# Editing a helical minibinder against a bacterial DUF1805 protein

The target was a bacterial DUF1805 domain-containing protein, possibly a single domain of it. Its binding site consisted mostly of loops, mixing small and hydrophobic residues with polar and acidic ones.

Target sequence: MTHEVHKVVKEAGGRRIVIADSATSVTEDNKNDIVVNGSHCGANIAPDYILPSGARGAIGNDAGIGLENAGIASLKTLEEHGIPAAAVAAMSAEIGVGQSTYNEGVISTVNEVAKKMGVTVGMSAKEAADKMLDGILNTT

Starting binder, 81 residues: GVIAIADQIQQAHRDGDADRVLNSFDELIKAWKQRQKALGDDGDDEVLRLAHEAFLAYAPQEPPAVFNQAIDRLKDGVRAN

Folding the sequences together gives this model.
């Protein structure tokens, strides 16, 4: 069985920005990466995929936020673990397409860790990922 | 298959189970892409477009009839391809 799209789009200081079409393909191979993915940021995404992988940052899709913040629940979980995270507006990118999140996504929600690194609402996902990468490099 | 996942999305939506709707959209898109890759089809993909449209009907929380119509069109697209 072949894997979804999963590729490095930037490398600096021994750290990577990696796109993935689905959070379910984020694994230990992404340890220390900033992962930009096409999945929603619902409650299971952080504990099931992002945290076990050892990724150091994550950007996903806000899914329209949803009832009781269902589409962004993982941003808070990642914040509690000290991991910068943000979500793009569902209208700005194609769900399930990590390249679209990265190329076209517009940040709609930012957790406090990412905010301290300079990530803001309205920023492109590319710039947000760069801010996260710079932030993790500067805190070594 | 993909039709069964679309049915799961509609049921989860009726149940008010947002987590299951979101996870099932992820499953549907992944399953469809795996099928298309196995068949060697990399052109324009109407089923992915219809899945995106259905997701956008869900994301701004359009009325159930609008959402169900979008999922029904997605199922029709799957059956045609």
């Amino acid at each position: 069985m072949t894997h979804e799209v999963h590729k490095v789009v930037k490398e600096a200081g021994g750290r990577r920005i990696v796109i993935a079409d689905s959070a379910t393909s984020v694994t230990e191979d992404n340890k220390n990466d900033i992962v930009v993915n096409g999945s929603h940021c619902g409650a299971n995404i952080a504990p099931d995929y992002i945290l076990p992988s050892g990724a150091r940052g994550a950007i996903g899709n806000d899914a329209g936020i949803g009832l009781e913040n269902a589409g962004i629940a993982s941003l808070k979980t990642l914040e509690e673990h000290g991991i910068p995270a943000a979500a793009v507006a569902a209208m700005s990118a194609e769900i399930g397409v990590g390249q679209s999140t990265y190329n076209e996504g517009v940040i709609s929600t930012v957790n406090e860790v990412a905010k301290k690194m300079g990530v803001t609402v309205g920023m492109s996902a590319k710039e947000a990922a760069d801010k996260m990468l710079d932030g993790i490099l500067n805190t070594t | 298959g993909v039709i069964a996942i679309a049915d799961q999305i509609q049921q989860a939506h009726r149940d008010g189970d947002a987590d299951r709707v979101l996870n099932s959209f992820d499953e549907l898109i992944k399953a469809w892409k795996q099928r298309q890759k196995a068949l060697g089809d990399d052109g324009d993909d109407e089923v992915l477009r219809l899945a995106h449209e259905a997701f956008l009907a869900y994301a701004p929380q359009e009325p159930p009839a609008v959402f169900n119509q979008a999922i029904d069109r997605l199922k029709d697209g799957v059956r045609a391809n």

All structures here were computed, and every binding outcome was predicted from them rather than measured.

The binder's second helix ran across the site from Leu22 to Lys37, while its third contributed His52, Phe55, Leu56 and Ala59. Each mutant made one edit to the binder and was compared with the best design so far.

## Isoleucine in place of Leu56

Isoleucine in place of Leu56 lowered predicted affinity. The leucine, on the third helix, had rested against target Met91, whereas the mutant could not be placed reliably. Branching closer to the backbone may have suited the helix or the contact less well.

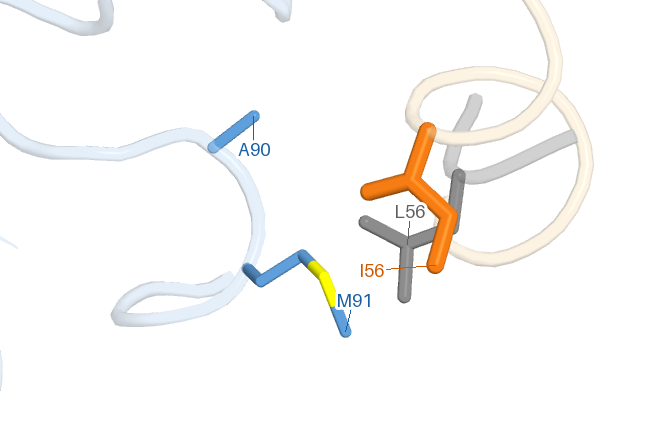
Binder Leu56 (old side chain, gray) and isoleucine (new, orange) beside target Ala90 and Met91 (blue). Only one of the repeated predictions is pictured each time, with dashes for its possible hydrogen bonds; the text counts only contacts that most of the models share.

## Tyrosine in place of His52

With tyrosine in place of His52, the mutant underperformed in silico. Histidine had lain against target Glu94. The larger ring perhaps crowded that loop, but no dependable binding geometry emerged to confirm this.

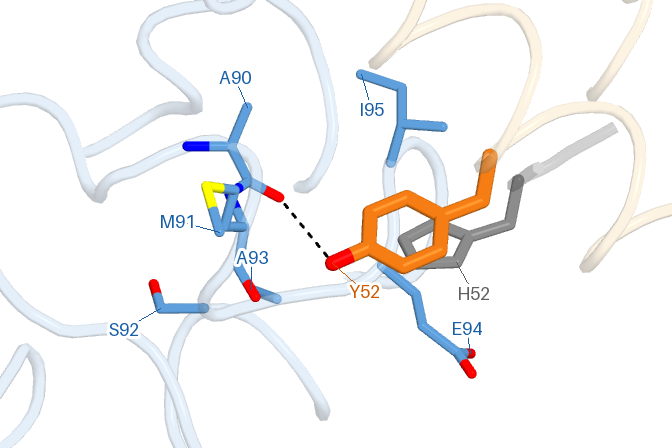
Tyrosine in place of His52, near target Glu94 and Ile95.

## Leucine in place of Ala59

Predicted affinity decreased with leucine in place of Ala59. Alanine had touched target Ala63, and leucine reached Ala90 as well. The added contact brought no net benefit, suggesting limited room beside this part of the third helix.

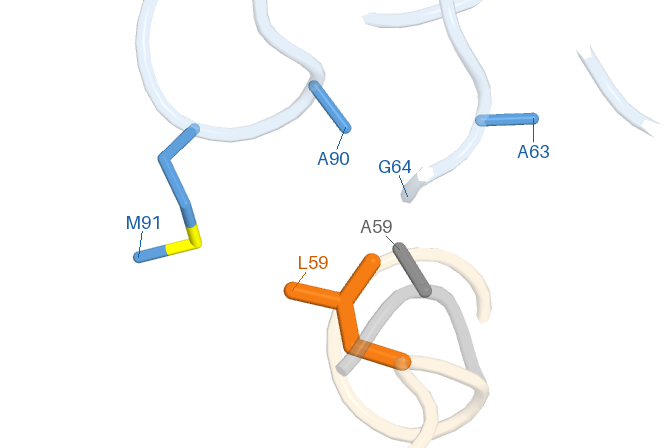
Leucine in place of Ala59, near target Ala63 and Ala90.

## Glutamate in place of Leu22

Glutamate in place of Leu22 made the modelled interface deteriorate sharply. Leucine had nestled against target His40, Ala63 and Ala70, and the mutant's placement was uncertain. Burying a charge against those alanines would probably be costly.

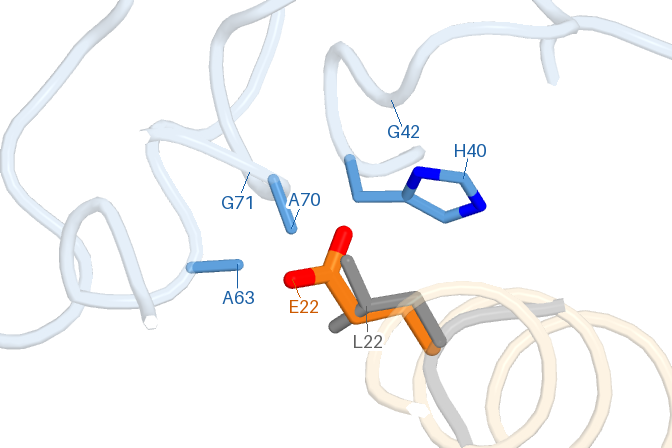
Glutamate in place of Leu22, overlaid on the earlier pose near target His40, Ala63 and Ala70.

## Arginine in place of Lys33

Predicted affinity increased with arginine in place of Lys33. Arginine retained lysine's salt bridge to target Asp21 and hydrogen bond to the Gly96 backbone, and also lay against Thr2, Glu4 and Asp21. Its broad, positive guanidinium group probably filled this acidic corner better. The edit was carried forward.

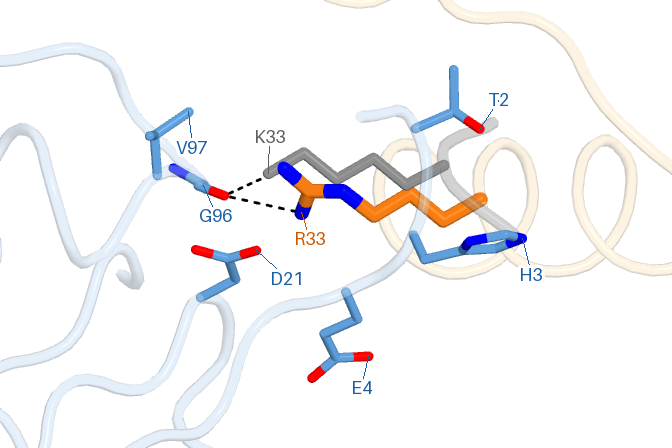
Arginine in place of Lys33, near target Thr2, Glu4, Asp21 and Gly96.

## Tyrosine in place of Asp44

Tyrosine in place of Asp44, in a binder loop, gave lower predicted affinity. Aspartate had made no lasting contact. Tyrosine reached target His3, but the salt bridge between binder Lys30 and target Glu4 disappeared, possibly outweighing that gain.

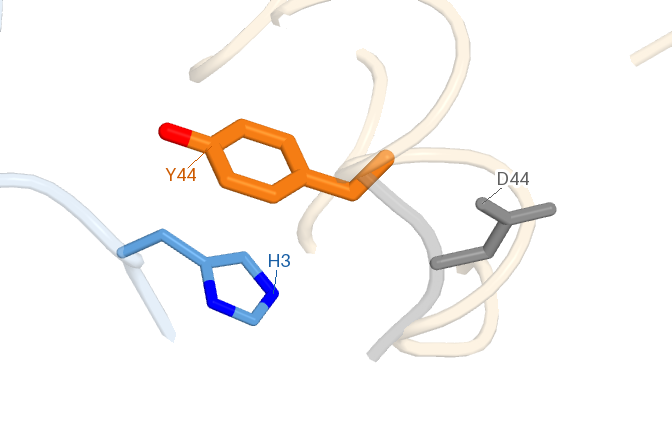
Tyrosine in place of Asp44 near target His3, with the old binder overlaid on the new pose.

## Phenylalanine in place of Asn23

The mutant with phenylalanine in place of Asn23 underperformed badly in silico. Asparagine had hydrogen-bonded to target His40 and Asn44, which the nonpolar ring only grazed. Binder Asp26 also traded its bonds to target Ser22 and Ser39 for one to His40, and binder Lys30 lost its salt bridge. Despite some new contacts elsewhere, the second helix's polar network appeared disrupted.

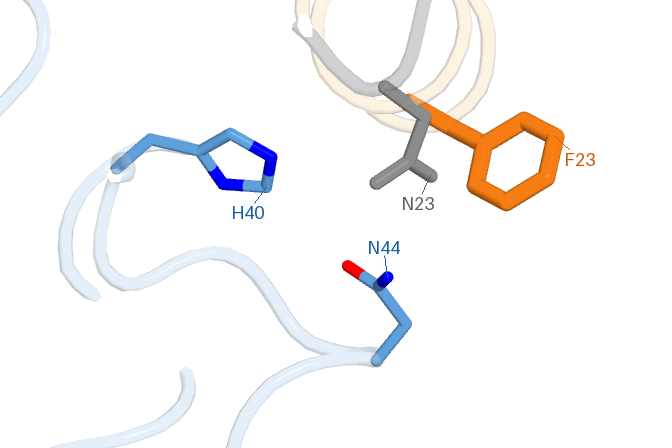
Phenylalanine in place of Asn23, near target His40 and Asn44.

## Histidine in place of Leu22

Predicted affinity was much lower with histidine in place of Leu22. No trustworthy arrangement replaced leucine's fit against target His40, Ala63 and Ala70. A flat, polar ring was probably a poor match for that patch.

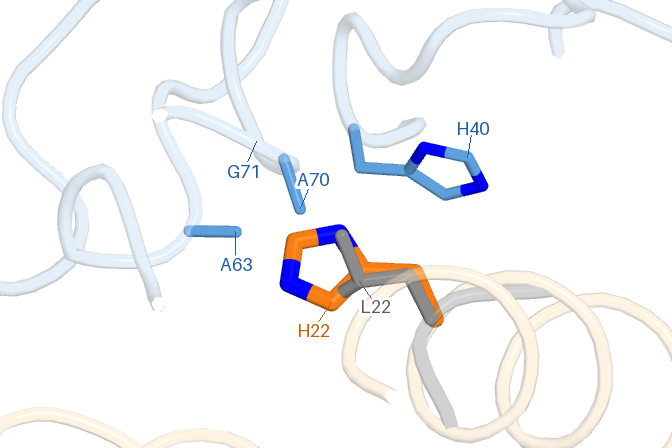
Histidine in place of Leu22, overlaid on the earlier pose near target His40, Ala63 and Ala70.

## Tyrosine in place of Phe55

With tyrosine in place of Phe55, predicted affinity decreased steeply. Phenylalanine had sat against target Asn61, Ala63 and Ile95. Tyrosine kept the latter two and hydrogen-bonded to Asn61, so the contacts did not explain the drop. Stripping water from the hydroxyl may have cost more than the bond repaid.

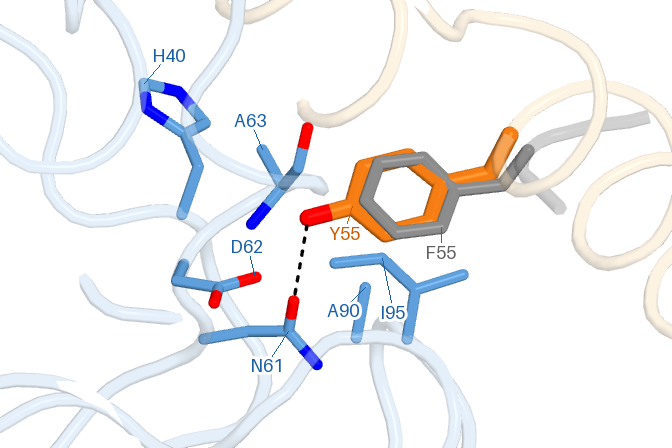
Tyrosine in place of Phe55, near target Asn61, Ala63 and Ile95.

## Alanine in place of Lys37

Alanine in place of Lys37 left predicted affinity about the same. Lysine had leaned on target His3, while alanine merely brushed Thr2 and His3. Binder His52 also lost a hydrogen bond to the target Ile95 backbone. The long side chain seemed dispensable, but the edit was not kept.

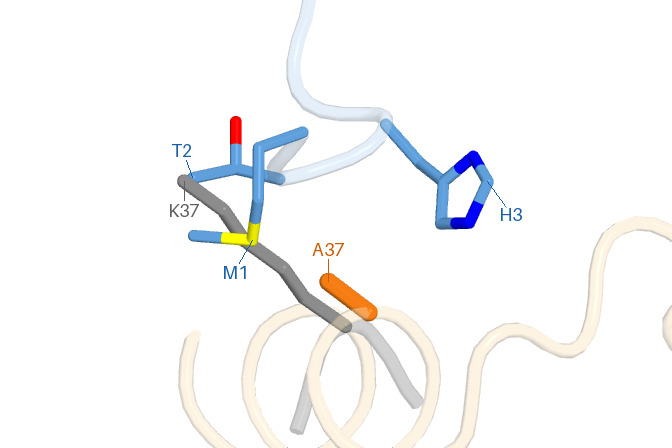
Alanine in place of Lys37, near target Thr2 and His3.

## Tryptophan in place of Leu22

The modelled interface deteriorated with tryptophan in place of Leu22. Tryptophan preserved the contacts with target His40, Ala63 and Ala70 and added Gly71. Its hydrophobic surface may explain why it cost less than glutamate or histidine, though its bulk apparently fitted worse than leucine.

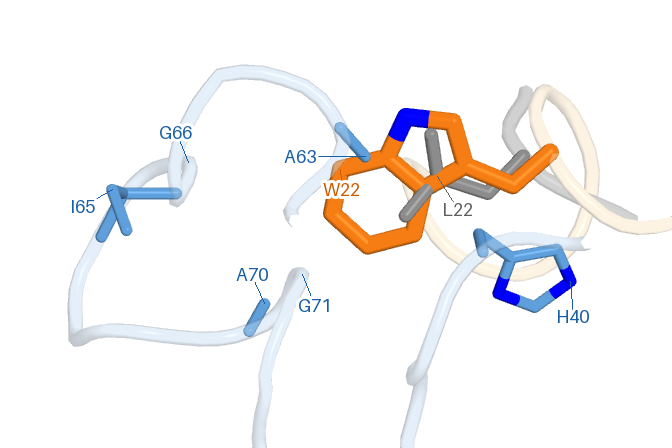
Tryptophan in place of Leu22, near target His40, Ala63, Ala70 and Gly71.

## Serine in place of Asn23

Serine in place of Asn23 underperformed in silico. The hydrogen bonds to target His40 and Asn44 faded to glancing contact, and binder Asp26 lost its bond to target Ser22. Serine was probably too short, suggesting that this position needed reach as well as polarity.

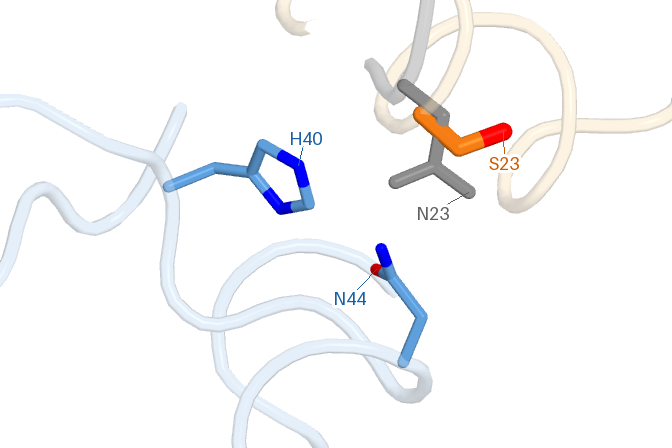
Serine in place of Asn23, near target His40 and Asn44.

## Asparagine in place of His52

Asparagine in place of His52 outperformed the best design so far in silico and was carried forward. Both residues touched target Glu94 and hydrogen-bonded to the Ile95 backbone, so the contacts left the gain unexplained. A preference for a compact polar group would also fit the earlier loss with tyrosine.

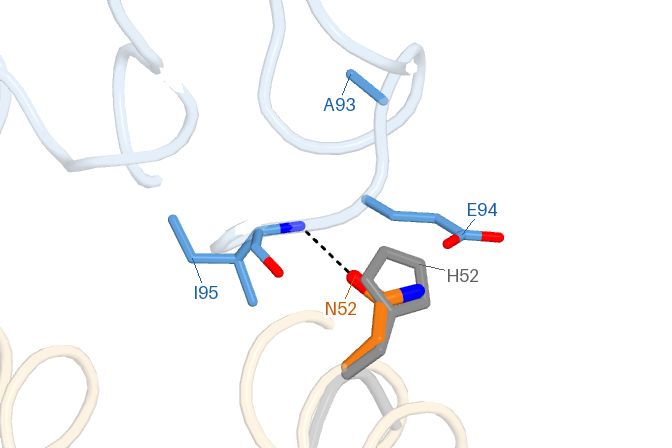
Asparagine in place of His52, near target Glu94 and Ile95.

## Glycine in place of Gln61

Predicted affinity hardly moved with glycine in place of Gln61, and glutamine stayed. This loop residue had only skimmed target Gly66 and Leu67, so little was presumably lost when glycine made no persistent contact. Binder Asp42 newly touched target His3, without evident benefit.

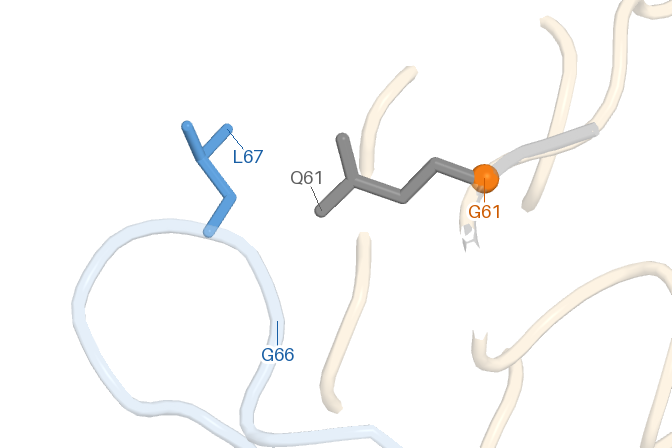
Glycine in place of Gln61, near target Gly66 and Leu67.

## Threonine in place of Leu22

Threonine in place of Leu22 gave far lower predicted affinity and no reliable docked arrangement. Shorter and more polar than leucine, and less comfortable in a helix, threonine probably could not cover target His40, Ala63 and Ala70.

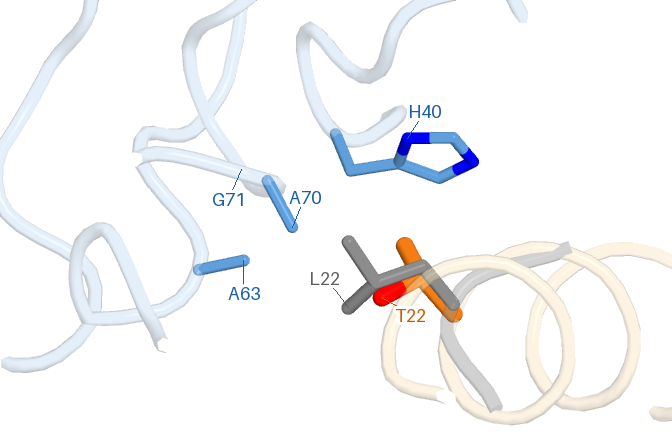
Threonine in place of Leu22, overlaid on the earlier pose near target His40, Ala63 and Ala70.

## Arginine in place of Pro60

The modelled interface improved with arginine in place of Pro60. Proline had no consistent target partner, whereas arginine lay against target Met91. Either that packing or the removal of proline from the third helix could have helped. The edit was carried forward.

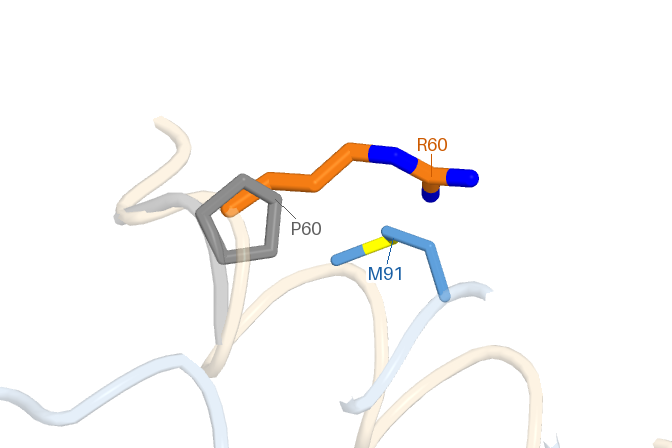
Arginine in place of Pro60, near target Met91.

## Phenylalanine in place of Lys37

Phenylalanine in place of Lys37 made little difference to predicted affinity and was not adopted. The ring met target His3 as lysine had, and binder Ile29 gained contact with target Gly96. Together with the alanine mutant, this suggested a tolerant position.

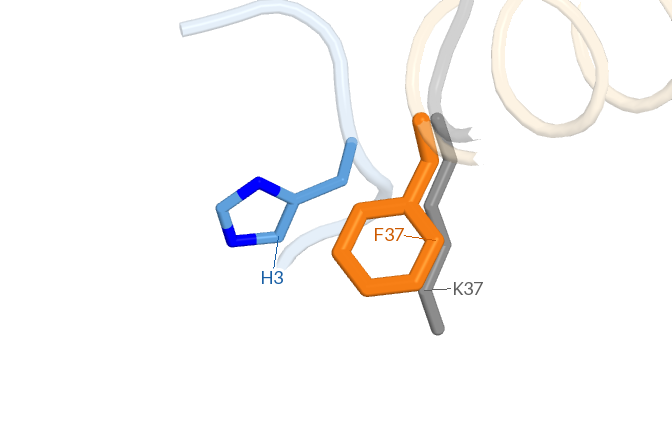
Phenylalanine in place of Lys37, near target His3.

## Tyrosine in place of Phe55, alongside Asn52 and Arg60

On the updated binder, tyrosine in place of Phe55 left predicted affinity essentially unchanged, and phenylalanine stayed. Tyrosine now preserved the packing against target Asn61, Ala63 and Ile95 while hydrogen-bonding to Asn61 and the Ala63 backbone. A better-satisfied hydroxyl may explain why the earlier penalty vanished. The binder had since acquired both Asn52 and Arg60, so neither alone could be credited.

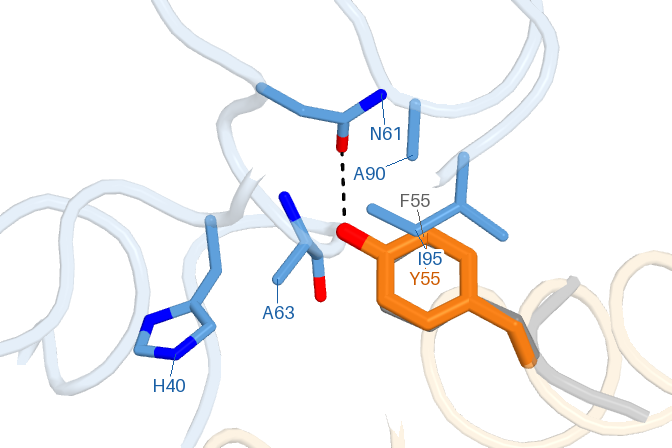
Tyrosine in place of Phe55, near target Asn61, Ala63 and Ile95.

## The combined edits at positions 33, 52 and 60

The best design overall carried arginine in place of Lys33, asparagine in place of His52 and arginine in place of Pro60. Its predicted affinity was far higher than the starting binder's, and its interface was modelled with confidence.

Final sequence: GVIAIADQIQQAHRDGDADRVLNSFDELIKAWRQRQKALGDDGDDEVLRLANEAFLAYARQEPPAVFNQAIDRLKDGVRAN

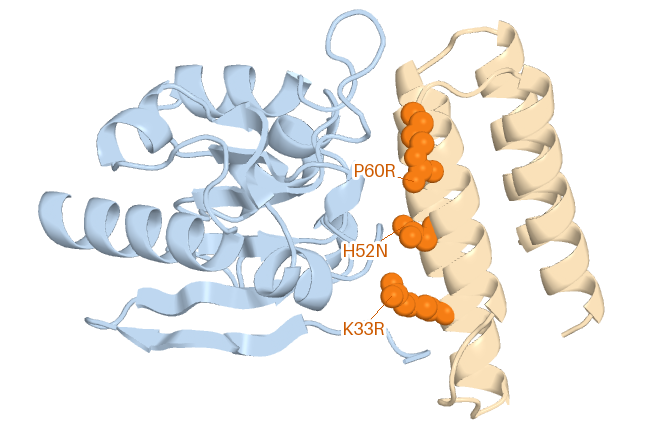
The final complex, with the target pale blue, the binder pale orange and the edited side chains as orange spheres.

## What this target wants from a binder

On the binder's second helix, the predictions favored a medium-sized hydrophobic residue, Leu22, against target His40, Ala63 and Ala70, and the amide of Asn23 bonding to target His40 and Asn44. Arginine suited position 33, facing target Asp21. Binder Asp26, Ile29 and Lys30 also contacted the target but were never edited.

On the third helix, they favored compact, polar Asn52 beside the target Ile95 backbone, aromatic Phe55, small Ala59, and Leu56 and Arg60 against target Met91. Binder positions 37 and 61 tolerated the edits tried.

The predictions argued against polar or oversized residues at binder position 22, short or nonpolar ones at 23, tyrosine at 44 or 52, isoleucine at 56 and leucine at 59. Tyrosine at 55 was neutral at best. Extra contacts alone did not reliably raise predicted affinity, and the size and polarity of each side chain seemed to matter more.